# Nanobody interface review: a bacterial acetyltransferase

Target acetyltransferase: MLVADRDGAIVGYVCYGPTPMTEGTYDLYWIASDPQVRGQGVGASLVSGMEGDLRRQKARIIRVETSATEAYGPTRGFYASMKYNEEARIRDFYKVGDDLIILTKRV

Starting nanobody, numbered sequentially along the chain: QVKLQESGGGLVQPGESLTLSCAVSVRLSRLLEQGWYRQAPGKQREMVASIFANGITLYLDSVKGRFTVSRDNTKNTVKLQMNSLKPEDTAIYYCNAARFSDGTIIDYWGQGTQVTVSS

Folding the sequences together gives this model.
Amino acid sequence: MLVADRDGAIVGYVCYGPTPMTEGTYDLYWIASDPQVRGQGVGASLVSGMEGDLRRQKARIIRVETSATEAYGPTRGFYASMKYNEEARIRDFYKVGDDLIILTKRV
Amino acid sequence: QVKLQESGGGLVQPGESLTLSCAVSVRLSRLLEQGWYRQAPGKQREMVASIFANGITLYLDSVKGRFTVSRDNTKNTVKLQMNSLKPEDTAIYYCNAARFSDGTIIDYWGQGTQVTVSS
Repeated sequence: MLVADRDGAIVGYVCYGPTPMTEGTYDLYWIASDPQVRGQGVGASLVSGMEGDLRRQKARIIRVETSATEAYGPTRGFYASMKYNEEARIRDFYKVGDDLIILTKRV
Repeated sequence: QVKLQESGGGLVQPGESLTLSCAVSVRLSRLLEQGWYRQAPGKQREMVASIFANGITLYLDSVKGRFTVSRDNTKNTVKLQMNSLKPEDTAIYYCNAARFSDGTIIDYWGQGTQVTVSS
């Protein structure tokens, strides 16, 4: 887990690790940032830090799971800006009308 | 092209402090990120701390609150202040920098400096 700091305050974190039973595939488990510092690049710095660490570990694929609902639109937009792409979708995975989207970035 | 040289490692007792320094051969403003990694014998190299151009710092959760990364753009140096050192912090510490070049990110590494925290 990596913790983001700005001026001595914790402003976010990212948790990630190897995908079980794979070679070189990693999951982003959880990412969060303080909404009071929105727009200061905390999320981008956290993802970039994770990606740098994983490049050193010879990662091939980074996987992110998210929802297709409107509530997760900004999240999907963020990962698109970080050059993550939709790899797969399972309709109604969470419940009727709420699909699982699997985003990936090849490293 | 980018050369990094660490200094400040050594042998200390638990609870003591060390300051690592890293001299960088180019202006820090030309780099995306500078930071510190460490590798204990028989273990994978792990990220310890990083600093980005926007002033955001990242820390491994086990060192947050004990370690502080900083940079001096006038001296082209990156520092790691390590307080409250523990035997588990024993490792070779490497300075790292990343540069964006031709659509890709290139990492540069120093030779490493040994930090030993005796019990």

All structures and binding effects here were computed, so experiments might show something different.

## CDR3 and the target helix

The first candidate carried A98->E/I105->F. Binder A98 had no lasting contact, while I105 rested against target R55. According to the model, the pair likely enhanced binding, and it became the current lead.

E98 formed salt bridges with target R55 and R56, and F105 still lay against R55. Binder D107 lost its bridge to that arginine, while Y37 gained a hydrogen bond to target D53. An acid beside adjacent arginines plausibly helped, as might the broad aromatic face, but the effects were not separated.

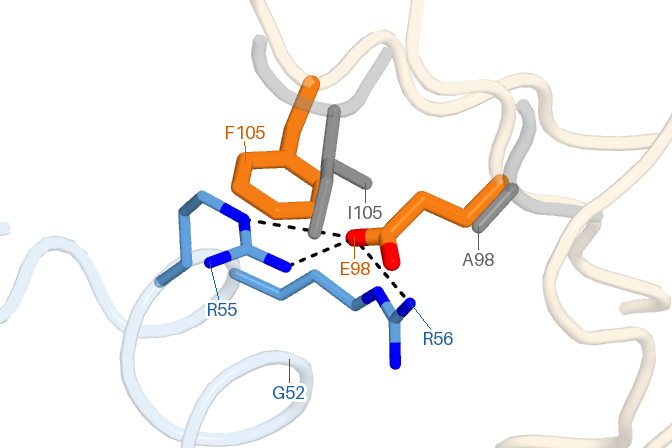
A98->E/I105->F beside target R55 and R56, with old side chains gray, new ones orange and target residues blue. Throughout, dashed lines are the polar contacts of just the one model drawn; the text follows the consensus of the predictions, so the two can differ.

Next came N54->S/N96->D/D107->E. Binder N54 had hydrogen-bonded to target R6 and S45, and N96 and D107 had held target R56 by a hydrogen bond and a salt bridge, respectively. The predicted outcome was a decline in binding.

D96 gained a bridge to target R56, but E107 made none. S54 lost the bond to target S45, and Y37 its bond to target D53. Merely relocating a salt bridge apparently did not repay those losses.

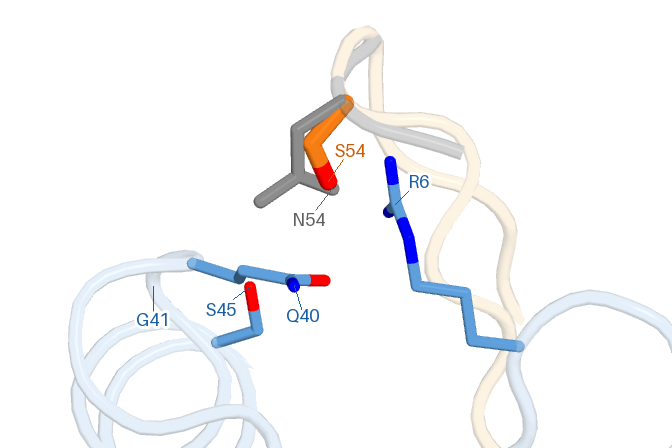
N54->S near target R6, Q40 and S45.

L58->I/Y59->F/E98->Q altered residues that had touched target A4 and L46, paired with the backbone of target V3, and bridged target R55 and R56, respectively. The computed verdict was strongly detrimental.

The model could not place this binder reliably, so no contacts explained the result. Removing the charge at 98 was one plausible cause.

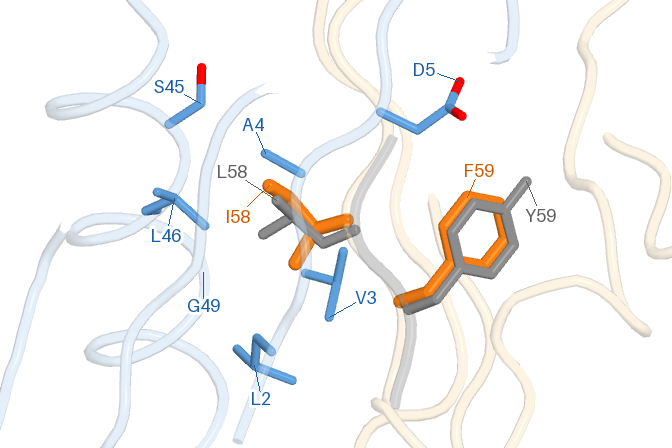
L58->I/Y59->F among target V3, A4, D5 and L46.

In F52->L/F105->I/D107->I, the old residues had touched target S45 and S48, R55, and R56, respectively. These mutations were expected to weaken the complex greatly.

No dependable binding geometry emerged. Giving up both a ring and an acid beside the arginines may have been costly.

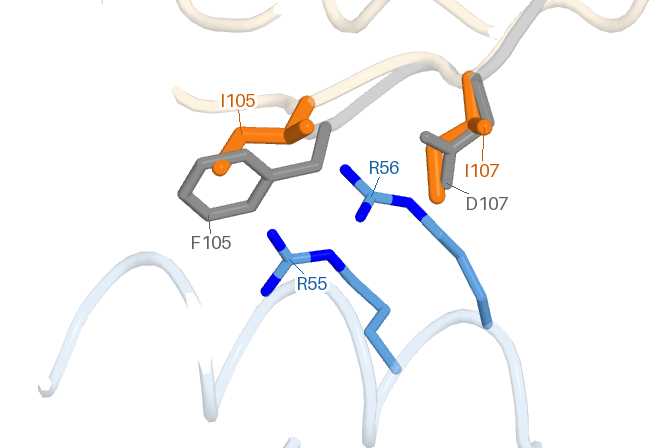
F105->I/D107->I by target R55 and R56, with the variant overlaid on the earlier design's pose.

## CDR2 between the target strand and helix

N54->R/G55->S/I56->L/F105->L followed. Binder N54 had bonded to target R6 and S45, G55 had grazed target D5 and R6, I56 had touched target V42 and S45, and F105 had covered target R55. The model suggested that binding likely fell sharply.

The placement was uncertain, leaving repulsion between the new arginine and target R6 as only a guess.

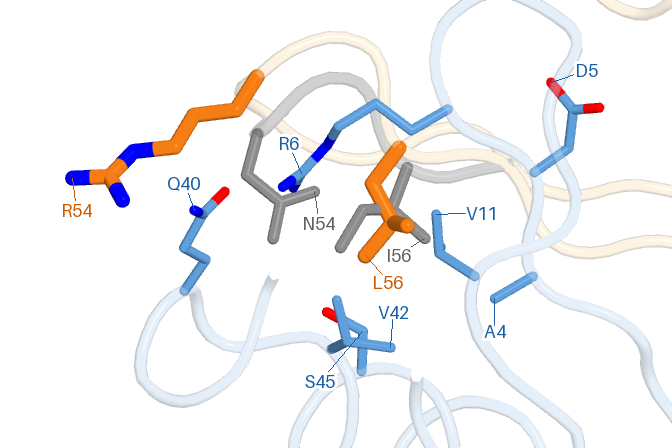
I56->L/N54->R near target R6, V42 and S45.

N54->D/I56->L/F105->D again changed the binder's contacts with target R6, V42 and S45 in CDR2, and with target R55 in CDR3. Modelled binding declined.

D54 formed a salt bridge with target R6 and L56 leaned on it, but neither retained target S45. D105 hardly reached target R55, although binder D107 regained its bridge there. Binder E33 lost its bridge to target R56, and Y37 its bond to target D53. The new charge pairs seemingly could not replace the lost contacts.

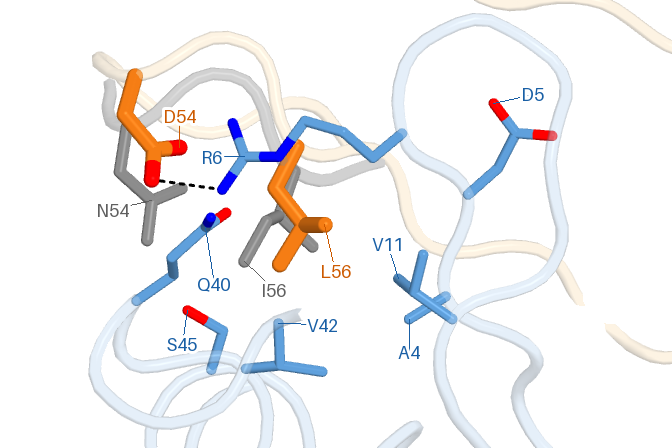
I56->L/N54->D beside target R6, V42 and S45.

G55->Q/I56->K/N96->E/E98->W replaced the glycine near target D5 and R6, the isoleucine on target V42 and S45, and two partners of target R56. The predicted verdict was severely detrimental.

The model found no convincing arrangement. Lysine near target R6, or bulky tryptophan in place of the bridging E98, could have been responsible.

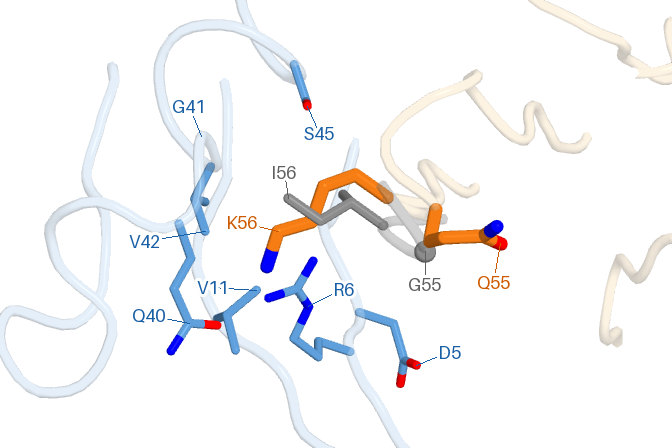
I56->K/G55->Q near target D5, R6 and V42, with the variant superposed on the earlier design's pose.

Before I56->L/T57->S/D107->S, binder I56 had touched target V42 and S45, T57 had hydrogen-bonded to the backbone of target D5, and D107 had bridged target R56. The combination was expected to weaken the complex.

L56 met target R6 and V42. S57 kept only the backbone pairing with target D5, S107 scarcely reached target R56, and Y37 lost its bond to target D53. Uncompensated polar losses probably contributed.

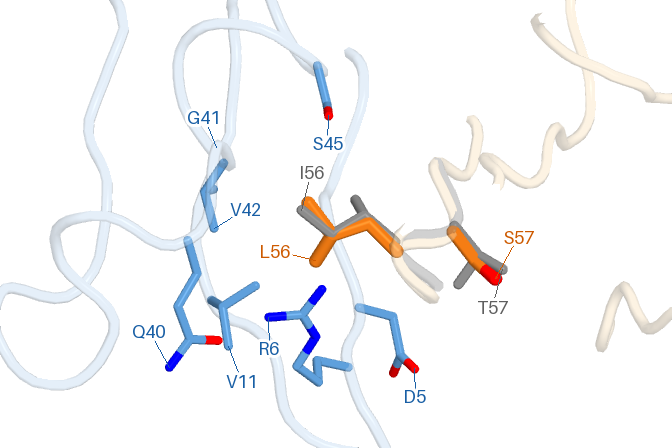
I56->L/T57->S with target D5, R6 and V42.

F52->L/T57->K/N96->Y changed residues that had contacted target S45 and S48, D5, and R56, respectively. By the model's account it likely enhanced binding, and it became the current lead.

L52 stayed on target S45, K57 retained backbone pairing with target D5, and Y96 preserved packing and hydrogen bonding with target R56. Binder I56 gained contact with target R6, while N54 lost its bond there and L58 left target L46. These contacts did not clearly explain the gain, though backbone pairing suggested why position 57 could accept lysine.

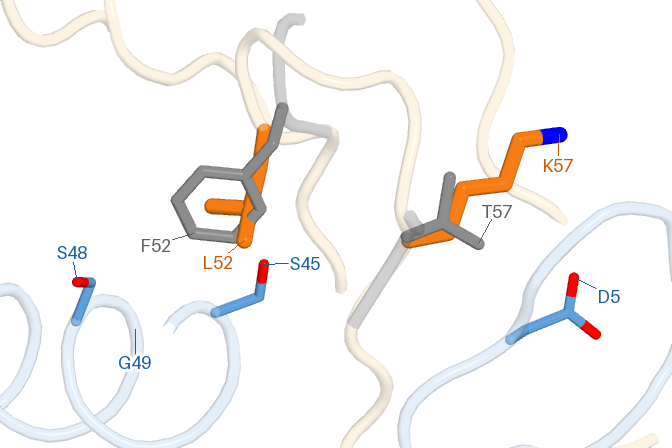
T57->K/F52->L beside target D5, S45 and S48.

## Around target R55 and R56

The next candidate was R30->S/Y96->E/S101->E/D107->T. Binder R30 and S101 had no persistent contacts, while Y96 had hydrogen-bonded to target R56 and D107 had bridged it. The predicted outcome was an improvement, making this the current lead.

E96 took over the salt bridge, T107 remained against target R56, and binder R45 gained a backbone hydrogen bond to target Q57. S30 and E101 stayed out of steady contact. A better placed acid, or a more negative binder overall, may have suited this basic patch. An acid at 96 was no guarantee, having also appeared in two rejected candidates.

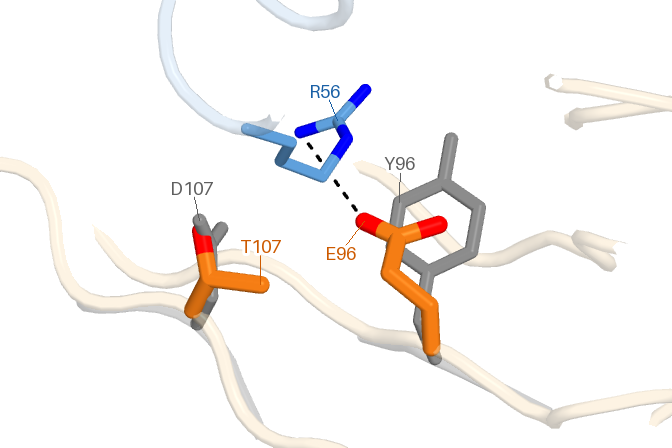
Y96->E/D107->T around target R56.

L52->V/Y59->K/E98->R/F105->M replaced the binder's contacts with target S45, with target V3 and D5, and with the arginine pair. The modelled verdict was heavily detrimental.

No trustworthy complex was obtained. Reversing the charge at 98 would plausibly repel target R55 and R56.

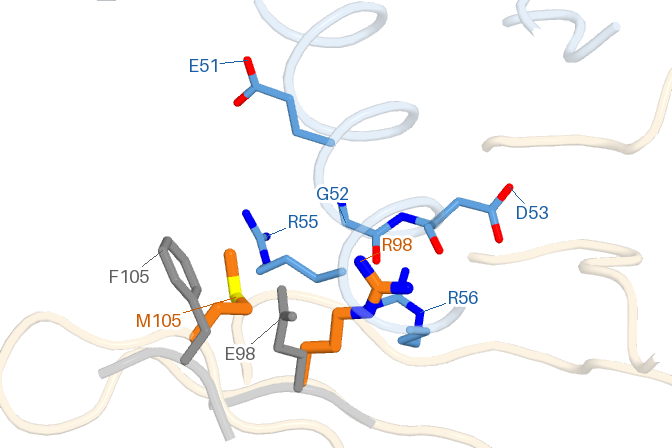
E98->R/F105->M near target R55 and R56, with the variant laid over the earlier design's pose.

In N54->Y/F105->D, the asparagine had hydrogen-bonded to target S45 and the phenylalanine had lain against target R55. The pair was expected to weaken the complex substantially.

Y54 lost that bond and only brushed target R6, while D105 formed a salt bridge with target R55. An added charge pair again seemed a poor exchange for a hydrogen bond and aromatic packing.

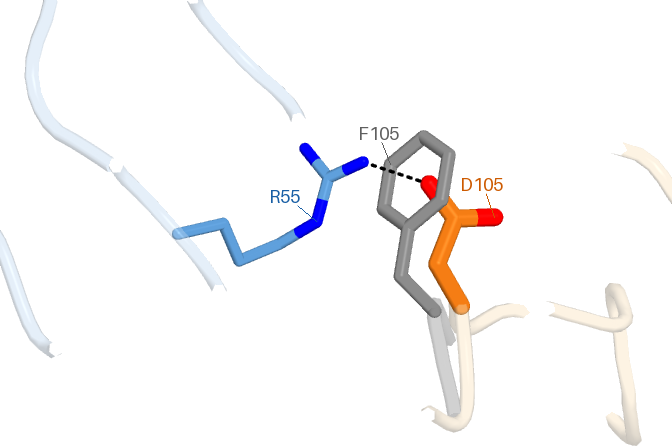
F105->D beside target R55.

## Along the target's N-terminal strand

E33->Y/K57->R/Y59->F/E96->Q changed two acids that had bridged target R56 and two residues paired with the backbone of target D5 and V3. From what the model said, it likely diminished binding.

The backbone pairing survived, and binder R57 added a salt bridge to target D5. Y33 and Q96 still met target R56, but without charge, and binder R45 lost its bond to target Q57. Neutralizing the acids probably outweighed the gain on the strand.

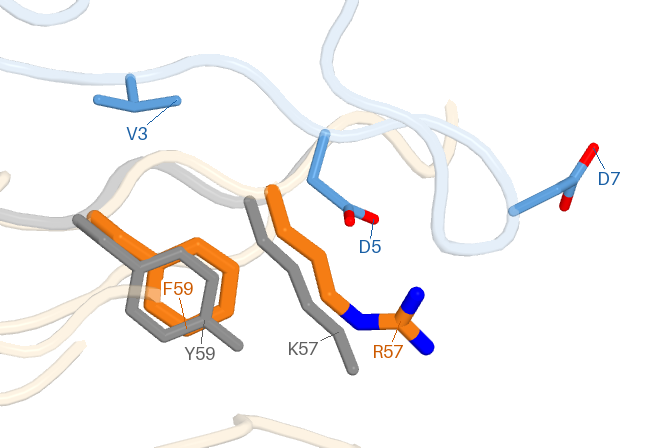
Y59->F/K57->R alongside target V3, D5 and D7.

I56->Y/F105->I replaced side chains that had rested on target R6 and R55. The computed outcome was a steep decline in binding.

Y56 touched target R6, V11, V42 and S45 and hydrogen-bonded to target R6 and Q40, while I105 still met target R55. The richer contacts did not explain the drop. Tyrosine may have fitted with strain, or the ring at 105 may have mattered more.

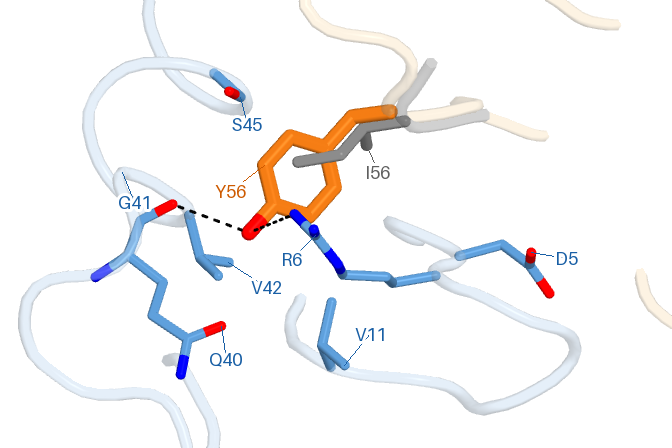
I56->Y among target R6, V11, Q40, V42 and S45.

For L52->V/K57->Y/Y59->V/F105->L, the former partners were target S45, D5, V3 and D5, and R55, respectively. The model's verdict was strongly detrimental.

The binding mode was unresolved. Smaller side chains at 52, 59 and 105 might have left too little packing.

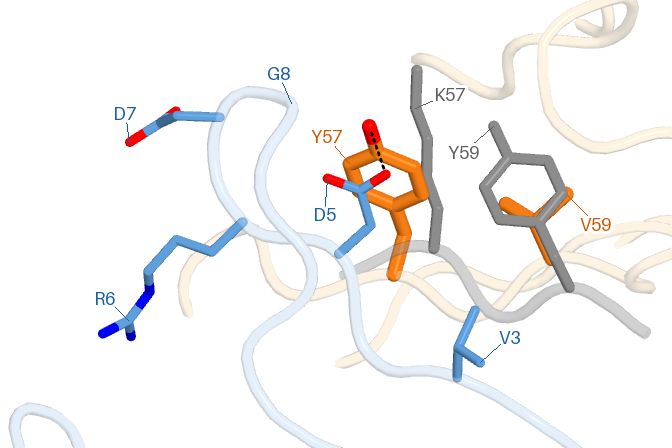
K57->Y/Y59->V near target V3, D5 and R6.

L52->V/L58->T/Y59->W/E98->S altered CDR2 contacts with target S45, A4, G49, V3 and D5, plus the acid bridging both arginines. It was expected to leave the complex much weaker.

The model settled on no reliable orientation. A polar residue at the hydrophobic position 58 and the missing charge at 98 were both possible causes.

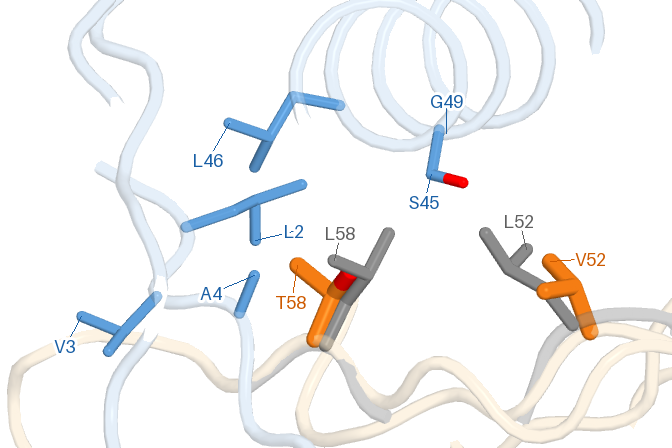
L58->T/L52->V by target A4, S45 and G49, with the variant aligned to the earlier design's pose.

## Binder positions 98 and 105

In L52->I/Y59->F/E98->G/F105->E, the first two residues had touched target S45, V3 and D5, and the others had held the arginine pair. The model indicated that binding likely dropped greatly.

I52 and F59 preserved their contacts, but binder N54 lost its bond to target S45. G98 made no lasting contact, and E105 bridged target R55 and R56 instead. An acid at 105 apparently could not substitute for E98 and F105 together, and glycine may also have loosened the loop.

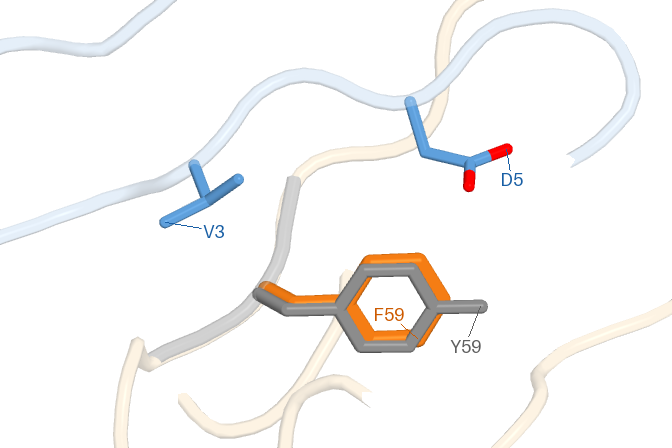
Y59->F against target V3 and D5.

E33->D/E98->D/F105->Q shortened two acids that had bridged target R56, with E98 also reaching target R55, and replaced the ring on R55. The predicted result was a decline in binding.

Both aspartates kept their bridges, Q105 lay against target R55, and binder T107 gained a hydrogen bond to it. The contacts offered no clear cause, though shorter reach or lost aromatic surface could have mattered.

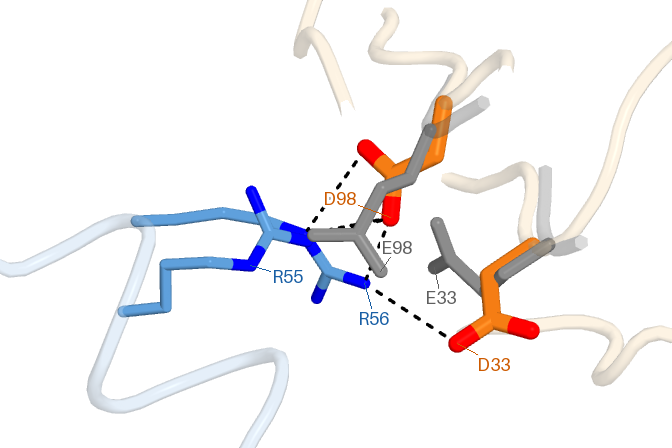
E98->D/E33->D facing target R55 and R56.

E98->L/F105->I put aliphatic side chains in place of the acid bridging target R55 and R56 and the ring covering R55. The computed verdict was severely detrimental.

L98 only grazed target R56, and I105 had no stable partner. Binder E33, Y37 and R45 also lost bonds to target R56, D53 and Q57, despite some gains in CDR2. This suggested that E98 and F105 together steadied the surrounding interface.

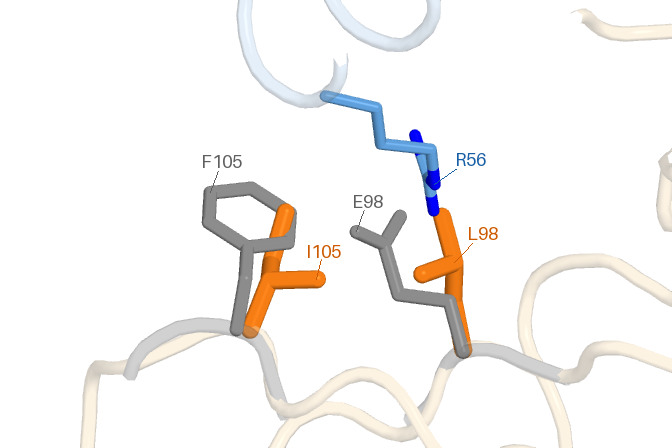
E98->L/F105->I near target R56, with the old binder overlaid on the new pose.

## The whole interface

The best design combined R30->S/F52->L/T57->K/N96->E/A98->E/S101->E/I105->F/D107->T. It was predicted to bind far better than the starting nanobody, with a confidently modelled interface.

Final nanobody: QVKLQESGGGLVQPGESLTLSCAVSVRLSSLLEQGWYRQAPGKQREMVASILANGIKLYLDSVKGRFTVSRDNTKNTVKLQMNSLKPEDTAIYYCEAERFEDGTFITYWGQGTQVTVSS

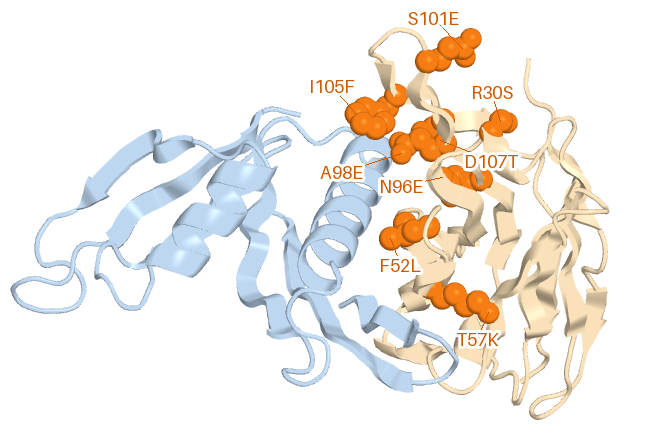
The final complex, with the target pale blue, the binder pale orange and side chains that differ from the start as orange spheres.

The predictions favored acids around target R55 and R56: glutamates at binder 33, 96 and 98, with phenylalanine at 105 against R55. Every candidate that replaced E98 or F105 fared worse, although neither was changed alone. Neutral threonine was acceptable at 107 alongside E96.

In CDR2, they favored backbone pairing from binder 57 and 59 to target D5 and V3, a small hydrogen-bonding N54 for target S45, and medium hydrophobic residues at 52, 56 and 58. Position 57 accepted lysine, while no candidate replacing Y59 improved. Binder framework residues Y37, R45, M47, D61, K64 and W109 completed the interface and were never varied.

The predictions argued against neutral or positive residues at 98, trading the ring at 105 for an acid, and bulky replacements at 54 or 56. Extra contacts alone were an unreliable guide to better modelled binding.